# Substitutions in a nanobody against a RelE family toxin

The target was a RelE family toxin from a type II toxin-antitoxin system of Rothia nasimurium. The site was a largely helical surface with an adjoining strand, mixing hydrophobic and charged side chains.

Target sequence: MAYKVTLSRQAEKFLDRLLVGDRNSALDIHRALKELAENPRPIGSQKLEGSKNSYRIKVKVYRVLYRIDGDRIVVEVFKIGHRREVYRGL

Starting nanobody (VHH): EVQLQASGGGFVQPGGSLRLSCAASGSTSSLYAVGWFRQAPGKEREFVSAIIGFRPIFSYYADSVKGRFTISRDNSKNTVYLQMNSLRAEDTATYYCAPLEDLDPESEYDYWGQGTQVTVSS

Predicted structure:
């Protein structure tokens, strides 16, 4: 069962800039998003502490933070960023 | 190795529209991630738009073209399109399409091929 993957404005803008600044990493992140559509809990995904339904996956130095909405069969990617910065304001 | 060919350029008045095509003659995997770039004389080549993925599909745009340009793909024709609306003089450039997946980032000359000229002039 394939999940729909949506991006927040922050995530979309991050990938937009990354395509220019680090194209191969942007492509690796897109491959990971394709995997999330097929399996929203892949090996290496970790639930965010203190959250009901938020998770993160690692892609090189980057992190993809997302929520799973099983009722709507949607993965909401709400933040993408460098591992040192992505958790700020959470 | 140039596997993508851009076409559809021409002369158009400001405010007009043009549709560029980017056709692949090889593997459909070369269409997974396709980017449009442009270069005006005396300026650096700049990113315009990209389409990535088949399911899901993601599209990206440079700030200068957001709301005016739309990228799309027709997998049955092995072709990516760039619909350019509300054209401006500063959109005048040679437009190139290329696969974003690199075989060798240090030797990217093979990606660019021939461009297609877009000229926006009154």
């Amino acid at each position: 069962m394939a999940y729909k993957v949506t991006l927040s404005r922050q995530a979309e803008k991050f990938l937009d800039r990354l395509l220019v600044g680090d194209r191969n990493s942007a492509l690796d992140i897109h491959r990971a998003l394709k995997e999330l559509a097929e399996n929203p809990r892949p090996i290496g995904s970790q639930k965010l502490e203190g959250s009901k339904n938020s998770y993160r996956i690692k892609v090189k130095v980057y992190r993809v933070l997302y929520r799973i909405d099983g009722d709507r069969i949607v993965v909401e990617v709400f933040k993408i960023g460098h591992r040192r910065e992505v958790y700020r304001g959470l | 190795e140039v596997q993508l060919q851009a076409s559809g350029g021409g002369f158009v008045q400001p405010g007009g529209s043009l549709r560029l095509s980017c056709a692949a003659s090889g593997s459909t995997s070369s269409l997974y991630a396709v980017g449009w770039f442009r270069q005006a004389p005396g300026k650096e080549r700049e990113f315009v738009s990209a389409i990535i993925g088949f399911r899901p599909i993601f599209s990206y745009y440079a700030d200068s073209v957001k709301g005016r340009f739309t990228i799309s793909r027709d997998n049955s024709k092995n072709t990516v399109y760039l619909q350019m609306n509300s054209l401006r003089a500063e959109d005048t450039a040679t437009y190139y399409c290329a696969p974003l997946e690199d075989l060798d980032p240090e030797s990217e000359y093979d990606y660019w091929g021939q461009g297609t000229q877009v000229t926006v002039s009154s």

All structures and outcomes here were computed, and no affinity was measured. Nanobody numbering is sequential along the chain. Each mutant was built from, and compared with, the best design so far, called the parent.

At the start, nanobody CDR2 residues I52, P56 and F58 lay against target residues including V5, L7, L19 and H30. Framework Y60 and K66 met target D16, while L100 and E101 in CDR3 reached target R23, L27 and R31.

## 1. A33M

With A33M in CDR1, predicted affinity was much lower. Alanine had only grazed target L27, and methionine packed against it. Nanobody Y32 and F47 also gained contacts, but I52 lost target L19, and F58 lost target V5 and L33. The longer side chain may have crowded the CDR2 packing.

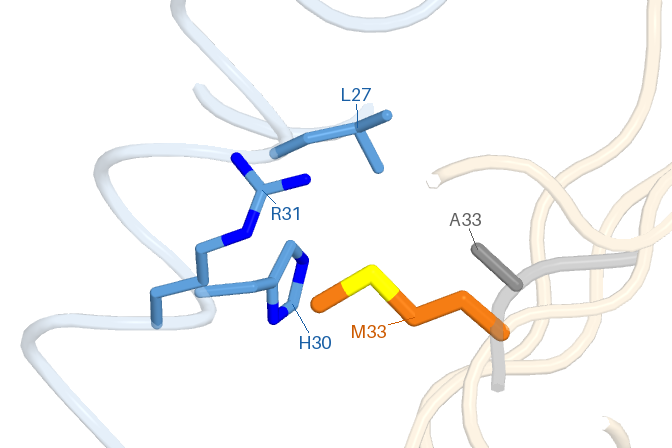
A33M near target L27, H30 and R31, with the old side chain gray, the new one orange and target residues blue. Only one of the repeated predictions is pictured each time, with dashes for its possible hydrogen bonds; only those that persist from model to model count as bonds in the text.

## 2. R55T and L100N

The mutant combining R55T in CDR2 and L100N in CDR3 scored far below the parent and could not be placed reliably on the target. R55 had been peripheral, whereas L100 had packed against target R23 and L27. Losing that hydrophobic contact was a plausible cause, though neither substitution was isolated.

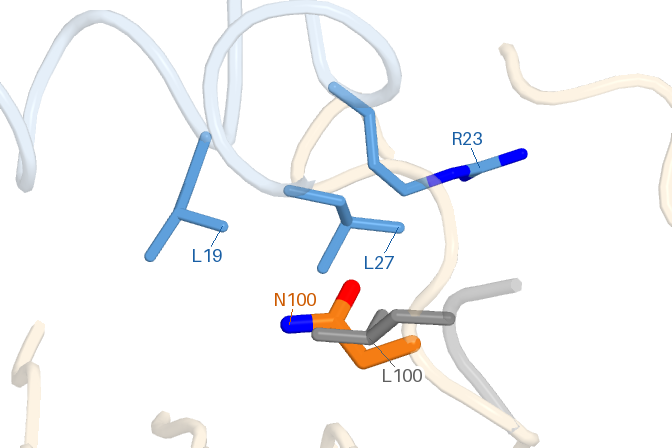
L100N laid onto the earlier design's pose, with target L19, R23 and L27.

## 3. I52F and R55I

Together, I52F and R55I in CDR2 were predicted to bind much worse. No dependable pose emerged. I52 had sat among target L19, L27 and H30, where a rigid ring might not fit, but R55I could also have contributed.

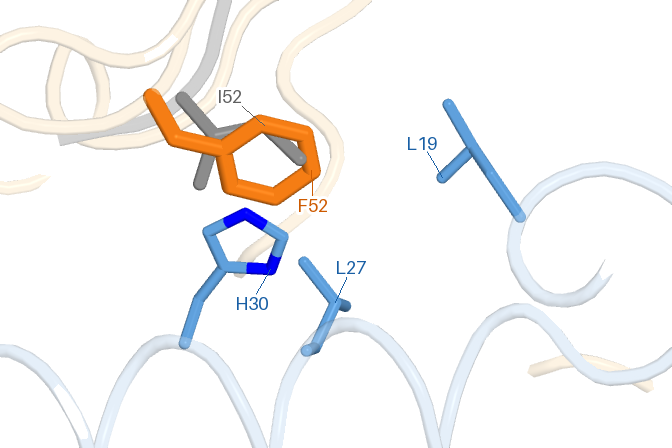
I52F with target L19, L27 and H30.

## 4. Y32F and P105S

Pairing Y32F in CDR1 with P105S in CDR3 gave higher predicted affinity. Tyrosine had scarcely reached target H30 and R31, while phenylalanine packed on both, perhaps settling more easily without the hydroxyl. Position 105 made no lasting contact either way. Nanobody F47 gained target L19 and D104 formed a salt bridge with target R23, although F58 lost target V5. The pair shared the credit, and this mutant became the parent.

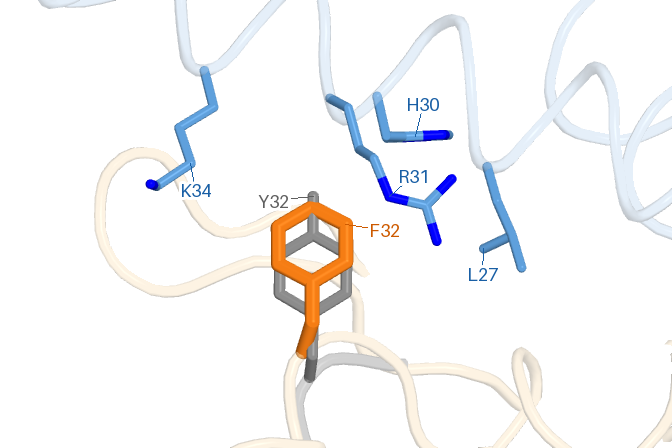
Y32F with target L27, H30, R31 and K34.

## 5. L100N and L103G

By the model, the CDR3 mutant carrying L100N and L103G was far less likely to bind. Both leucines had packed on target R23, and L100 on L27 too. Neither replacement held a contact, and the nanobody adopted another pose, suggesting that the leucines had helped anchor the loop.

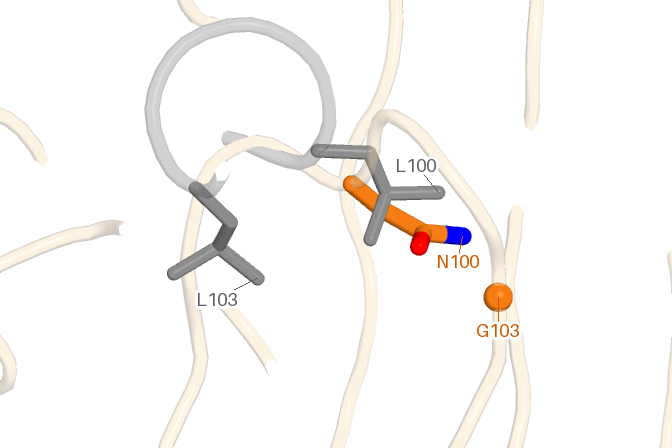
L100N and L103G, with the old binder laid onto the new pose and no target residue close enough to draw.

## 6. L100Y

L100Y was expected to hurt binding greatly. Tyrosine kept target R23, packed on L19 and hydrogen-bonded to its backbone, but gave up L27. Nanobody F47 lost target L19, and nanobody D63 came near the like-charged target D16. The new hydrogen bond apparently could not make up for leucine's fit.

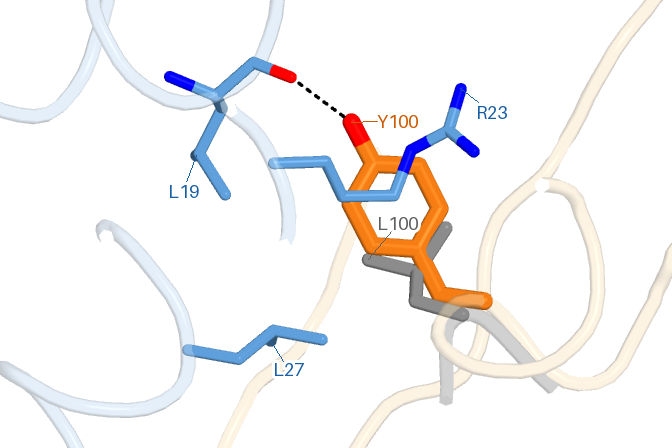
L100Y with target L19, R23 and L27.

## 7. E101L

Predicted affinity fell sharply with E101L in CDR3. Glutamate had formed a salt bridge with target R31, whereas leucine merely brushed target L27. The pose shifted, and nanobody D104 lost its bridge to target R23. The charge pair at 101 probably helped position the loop.

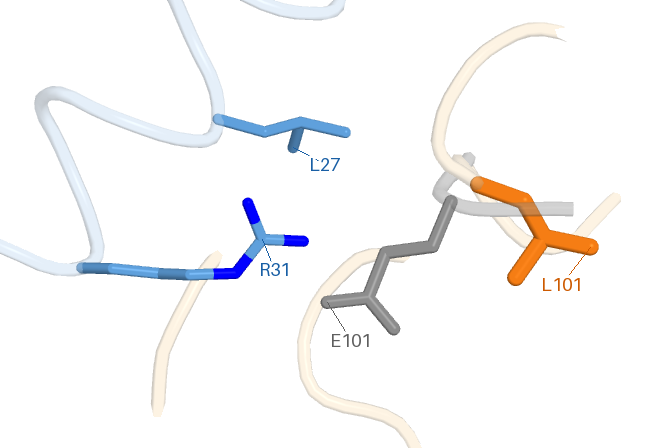
E101L with target L27 and R31.

## 8. D104S and S107N

The CDR3 substitutions D104S and S107N scored above the parent. Aspartate had formed a salt bridge with target R23 and packed on N24, while serine hardly touched R23. Position 107 had no steady contact before or after. The contacts did not explain the gain, but the bridge appeared dispensable. Both substitutions were carried forward.

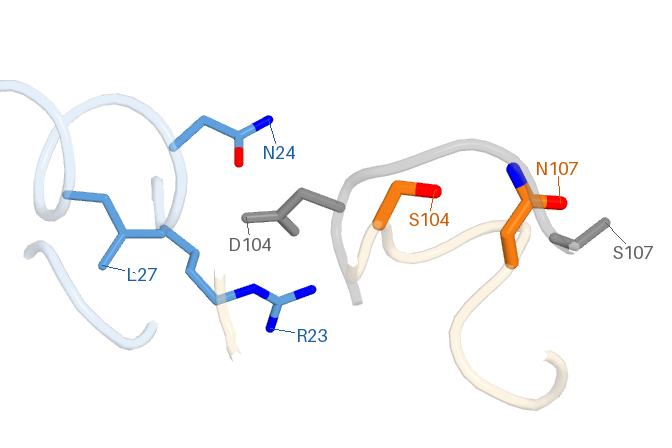
D104S and S107N, with target R23, N24 and L27.

## 9. P56I

The CDR2 mutant P56I was predicted to bind worse. Isoleucine kept proline's contact with target V5 and added A37. That extra reach did not explain the decline, which may have reflected the loss of proline's restraint on the backbone.

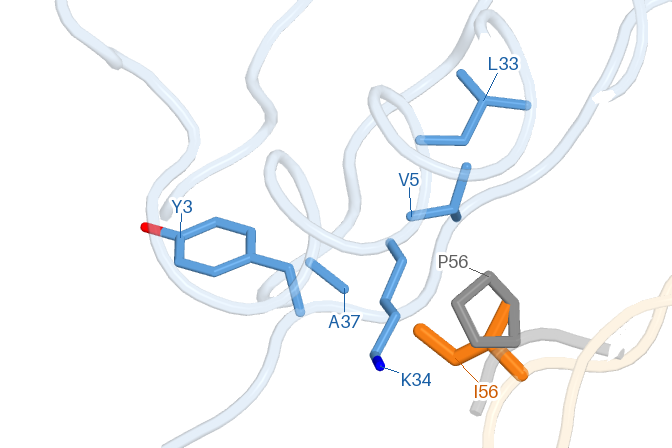
P56I with target Y3, V5, L33, K34 and A37.

## 10. F32L

F32L in CDR1 scored far below the parent. Phenylalanine had rested on target H30 and R31, and with leucine the complex had no trustworthy pose. Hydrophobicity alone seemed insufficient, as a flat ring can lie against histidine and arginine more broadly than a branched chain.

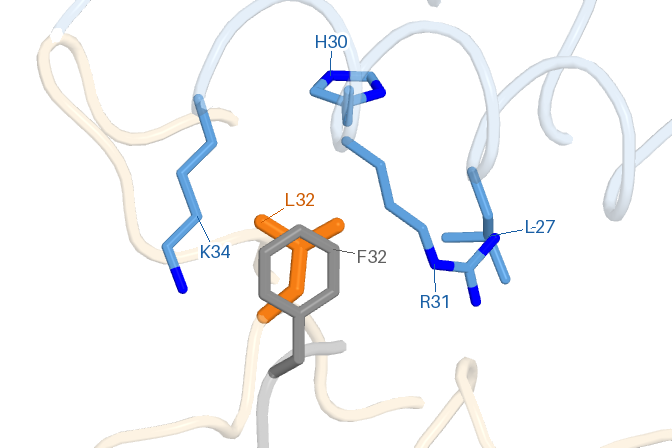
F32L with target L27, H30, R31 and K34.

## 11. F32Y and F58Y

Combining F32Y in CDR1 with F58Y in CDR2 gave much lower predicted affinity. Residue 32 traded its packing on target H30 and R31 for a hydrogen bond to the H30 backbone and contact with K34. Residue 58 kept target L7 and H30 but lost L33. Either added hydroxyl could have been responsible.

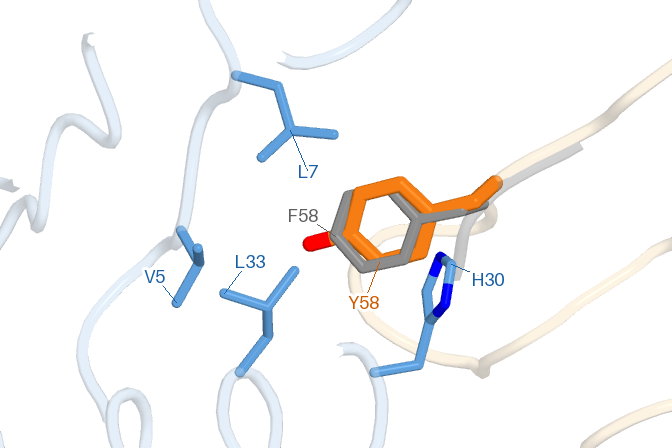
F58Y with target V5, L7, H30 and L33.

## 12. A50Y

A50Y in CDR2 was expected to hurt binding. Alanine had been at the edge of contact with target L19. Tyrosine packed on it, but nanobody F47 no longer did, so the larger side chain seemed to displace an existing contact.

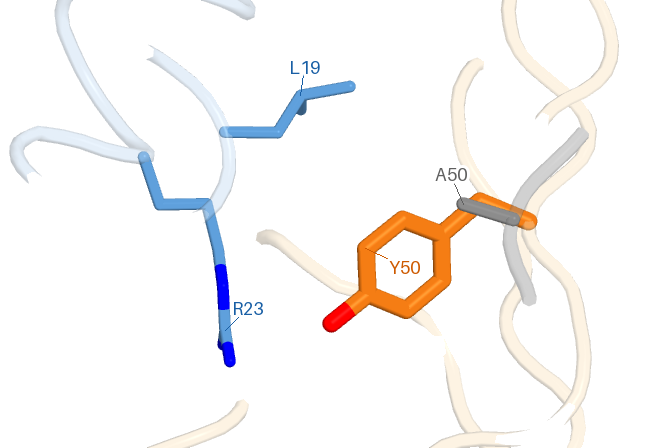
A50Y with target L19 and R23.

## 13. L100I and L103W

With L100I and L103W in CDR3, the nanobody was predicted to bind much worse. Both replacements still packed on target R23, but residue 100 lost target L27, and residue 103 lost its backbone hydrogen bond to R23. The salt bridge from nanobody E101 to target R31 also disappeared. Side-chain shape seemed to matter, though the two effects could not be separated.

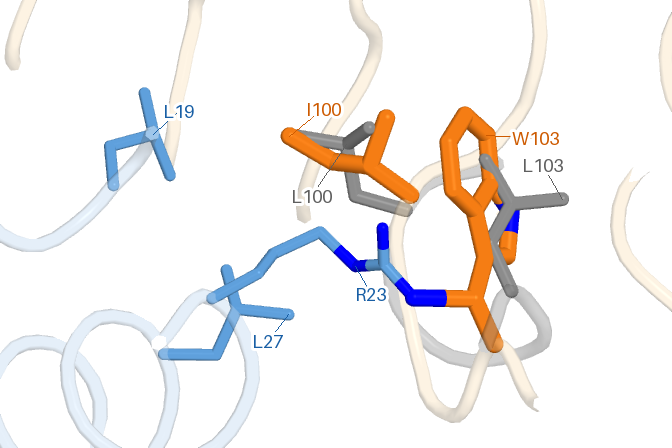
L100I and L103W with target L19, R23 and L27.

## 14. I57Q

The model rated I57Q in CDR2 more likely to bind. Neither side chain held a target contact, but the flanking residues gained some: P56 reached target L33 and K34, and F58 regained target V5. Glutamine may have acted indirectly, letting the loop sit closer. This mutant became the parent.

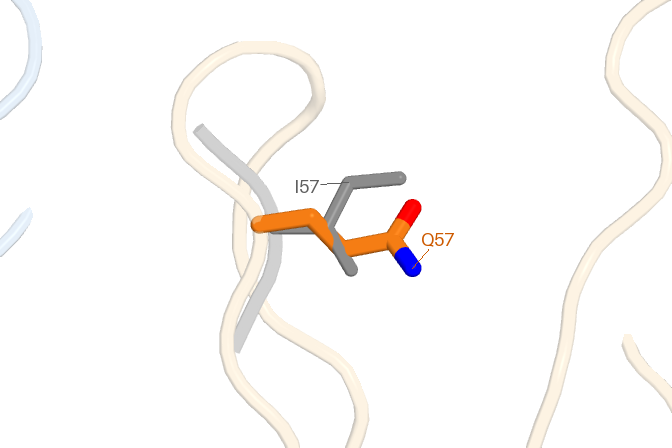
I57Q, with no target residue close enough to draw.

## 15. F58Y and L103D

F58Y in CDR2 together with L103D in CDR3 scored far below the parent. Residue 58 lost target V5, and nanobody P56 lost target K34. Aspartate gave up leucine's packing and backbone hydrogen bond to target R23, which instead formed a salt bridge with nanobody E106. Added polarity at either position may have cost more than that bridge returned.

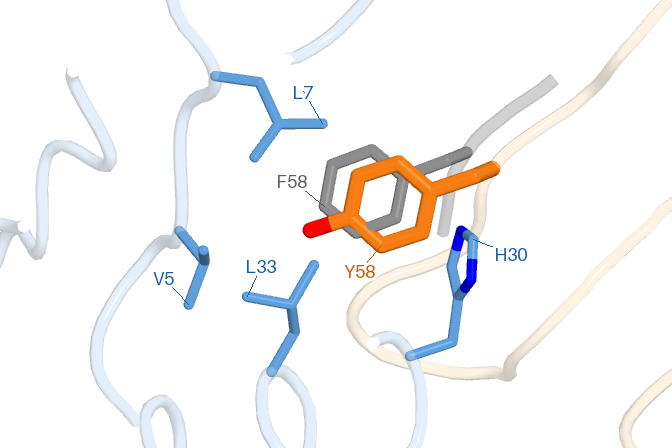
F58Y with target V5, L7, H30 and L33.

## 16. P56I

On the parent carrying Q57, P56I lowered predicted affinity. Proline had packed on target V5, L33 and K34, whereas isoleucine met V5 and A37, and nanobody I52 lost target L27. As in mutant 9, proline seemed to suit the loop's shape better.

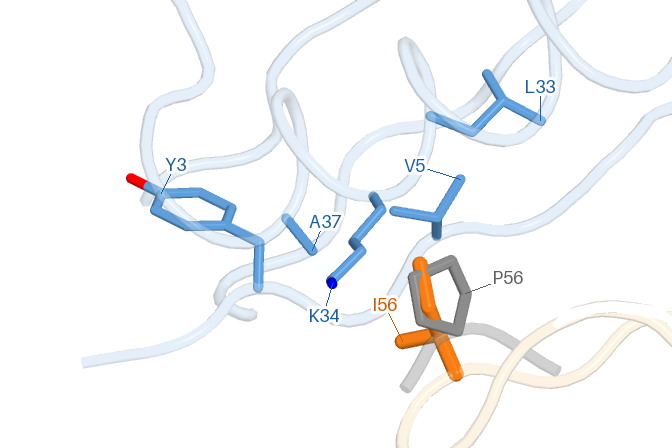
P56I with target Y3, V5, L33, K34 and A37.

## 17. F58W

Predicted affinity was far lower with F58W. Tryptophan kept target L7, H30 and L33 but lost V5, while nanobody P56 lost target L33 and K34. Like tyrosine, it may have been too large or too polar for the space phenylalanine filled.

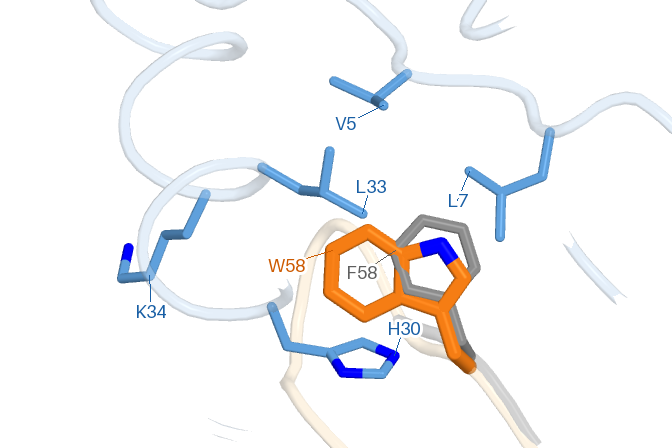
F58W with target V5, L7, H30, L33 and K34.

## 18. L31I

L31I in CDR1 scored about level with the parent. Neither residue made steady contact with the target, and although nanobody F58 lost target V5, the swap appeared neutral. The parent was kept.

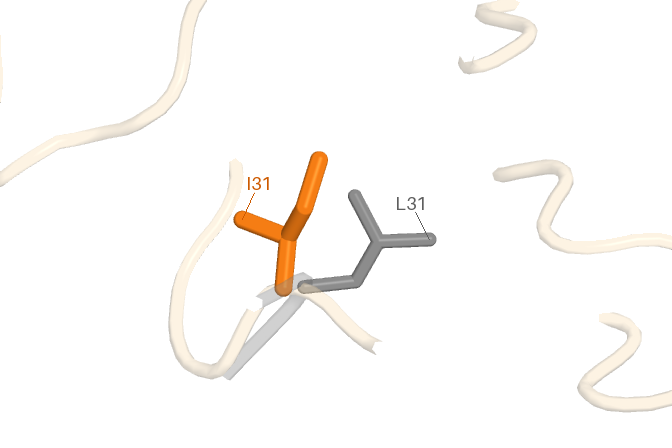
L31I, with no target residue near enough to be shown.

## Final design and the target's preferences

The best design was mutant 14, carrying Y32F, I57Q, D104S, P105S and S107N. It had a confidently modelled interface and was predicted to bind far better than the starting nanobody.

Final sequence: EVQLQASGGGFVQPGGSLRLSCAASGSTSSLFAVGWFRQAPGKEREFVSAIIGFRPQFSYYADSVKGRFTISRDNSKNTVYLQMNSLRAEDTATYYCAPLEDLSSENEYDYWGQGTQVTVSS

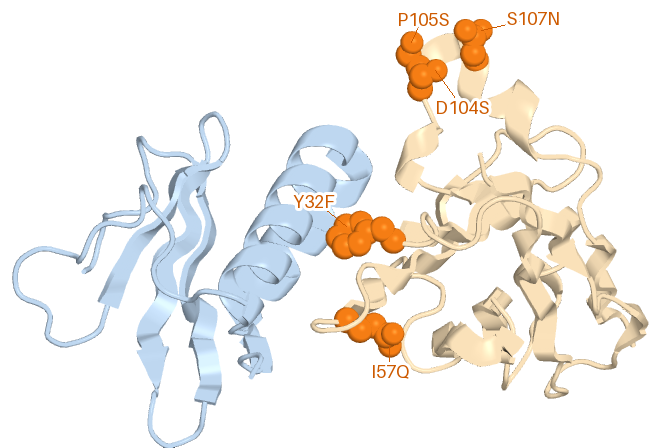
The final complex, with the target pale blue, the nanobody pale orange and side chains that differ from the start as orange spheres.

The predictions favored closely fitting nonpolar side chains around target H30: nanobody F32 against H30 and R31, I52 among L19, L27 and H30, F58 against V5, L7, H30 and L33, and P56 beside it. In CDR3 they favored leucines at 100 and 103 against target R23, with L100 also reaching L27, and an acidic residue at 101 to pair with target R31.

Framework F47 packed on target L19, Y60 hydrogen-bonded to target H30 and K66 paired with target D16, though none of the three was varied. Polar side chains were accepted at nanobody positions 57, 104, 105 and 107, which made little or no direct contact in the final design.

The predictions argued against enlarging nanobody A33, A50 or F58, replacing P56 or L100, removing the ring at 32, or neutralizing E101. An added contact generally did not pay when it came at the expense of existing packing.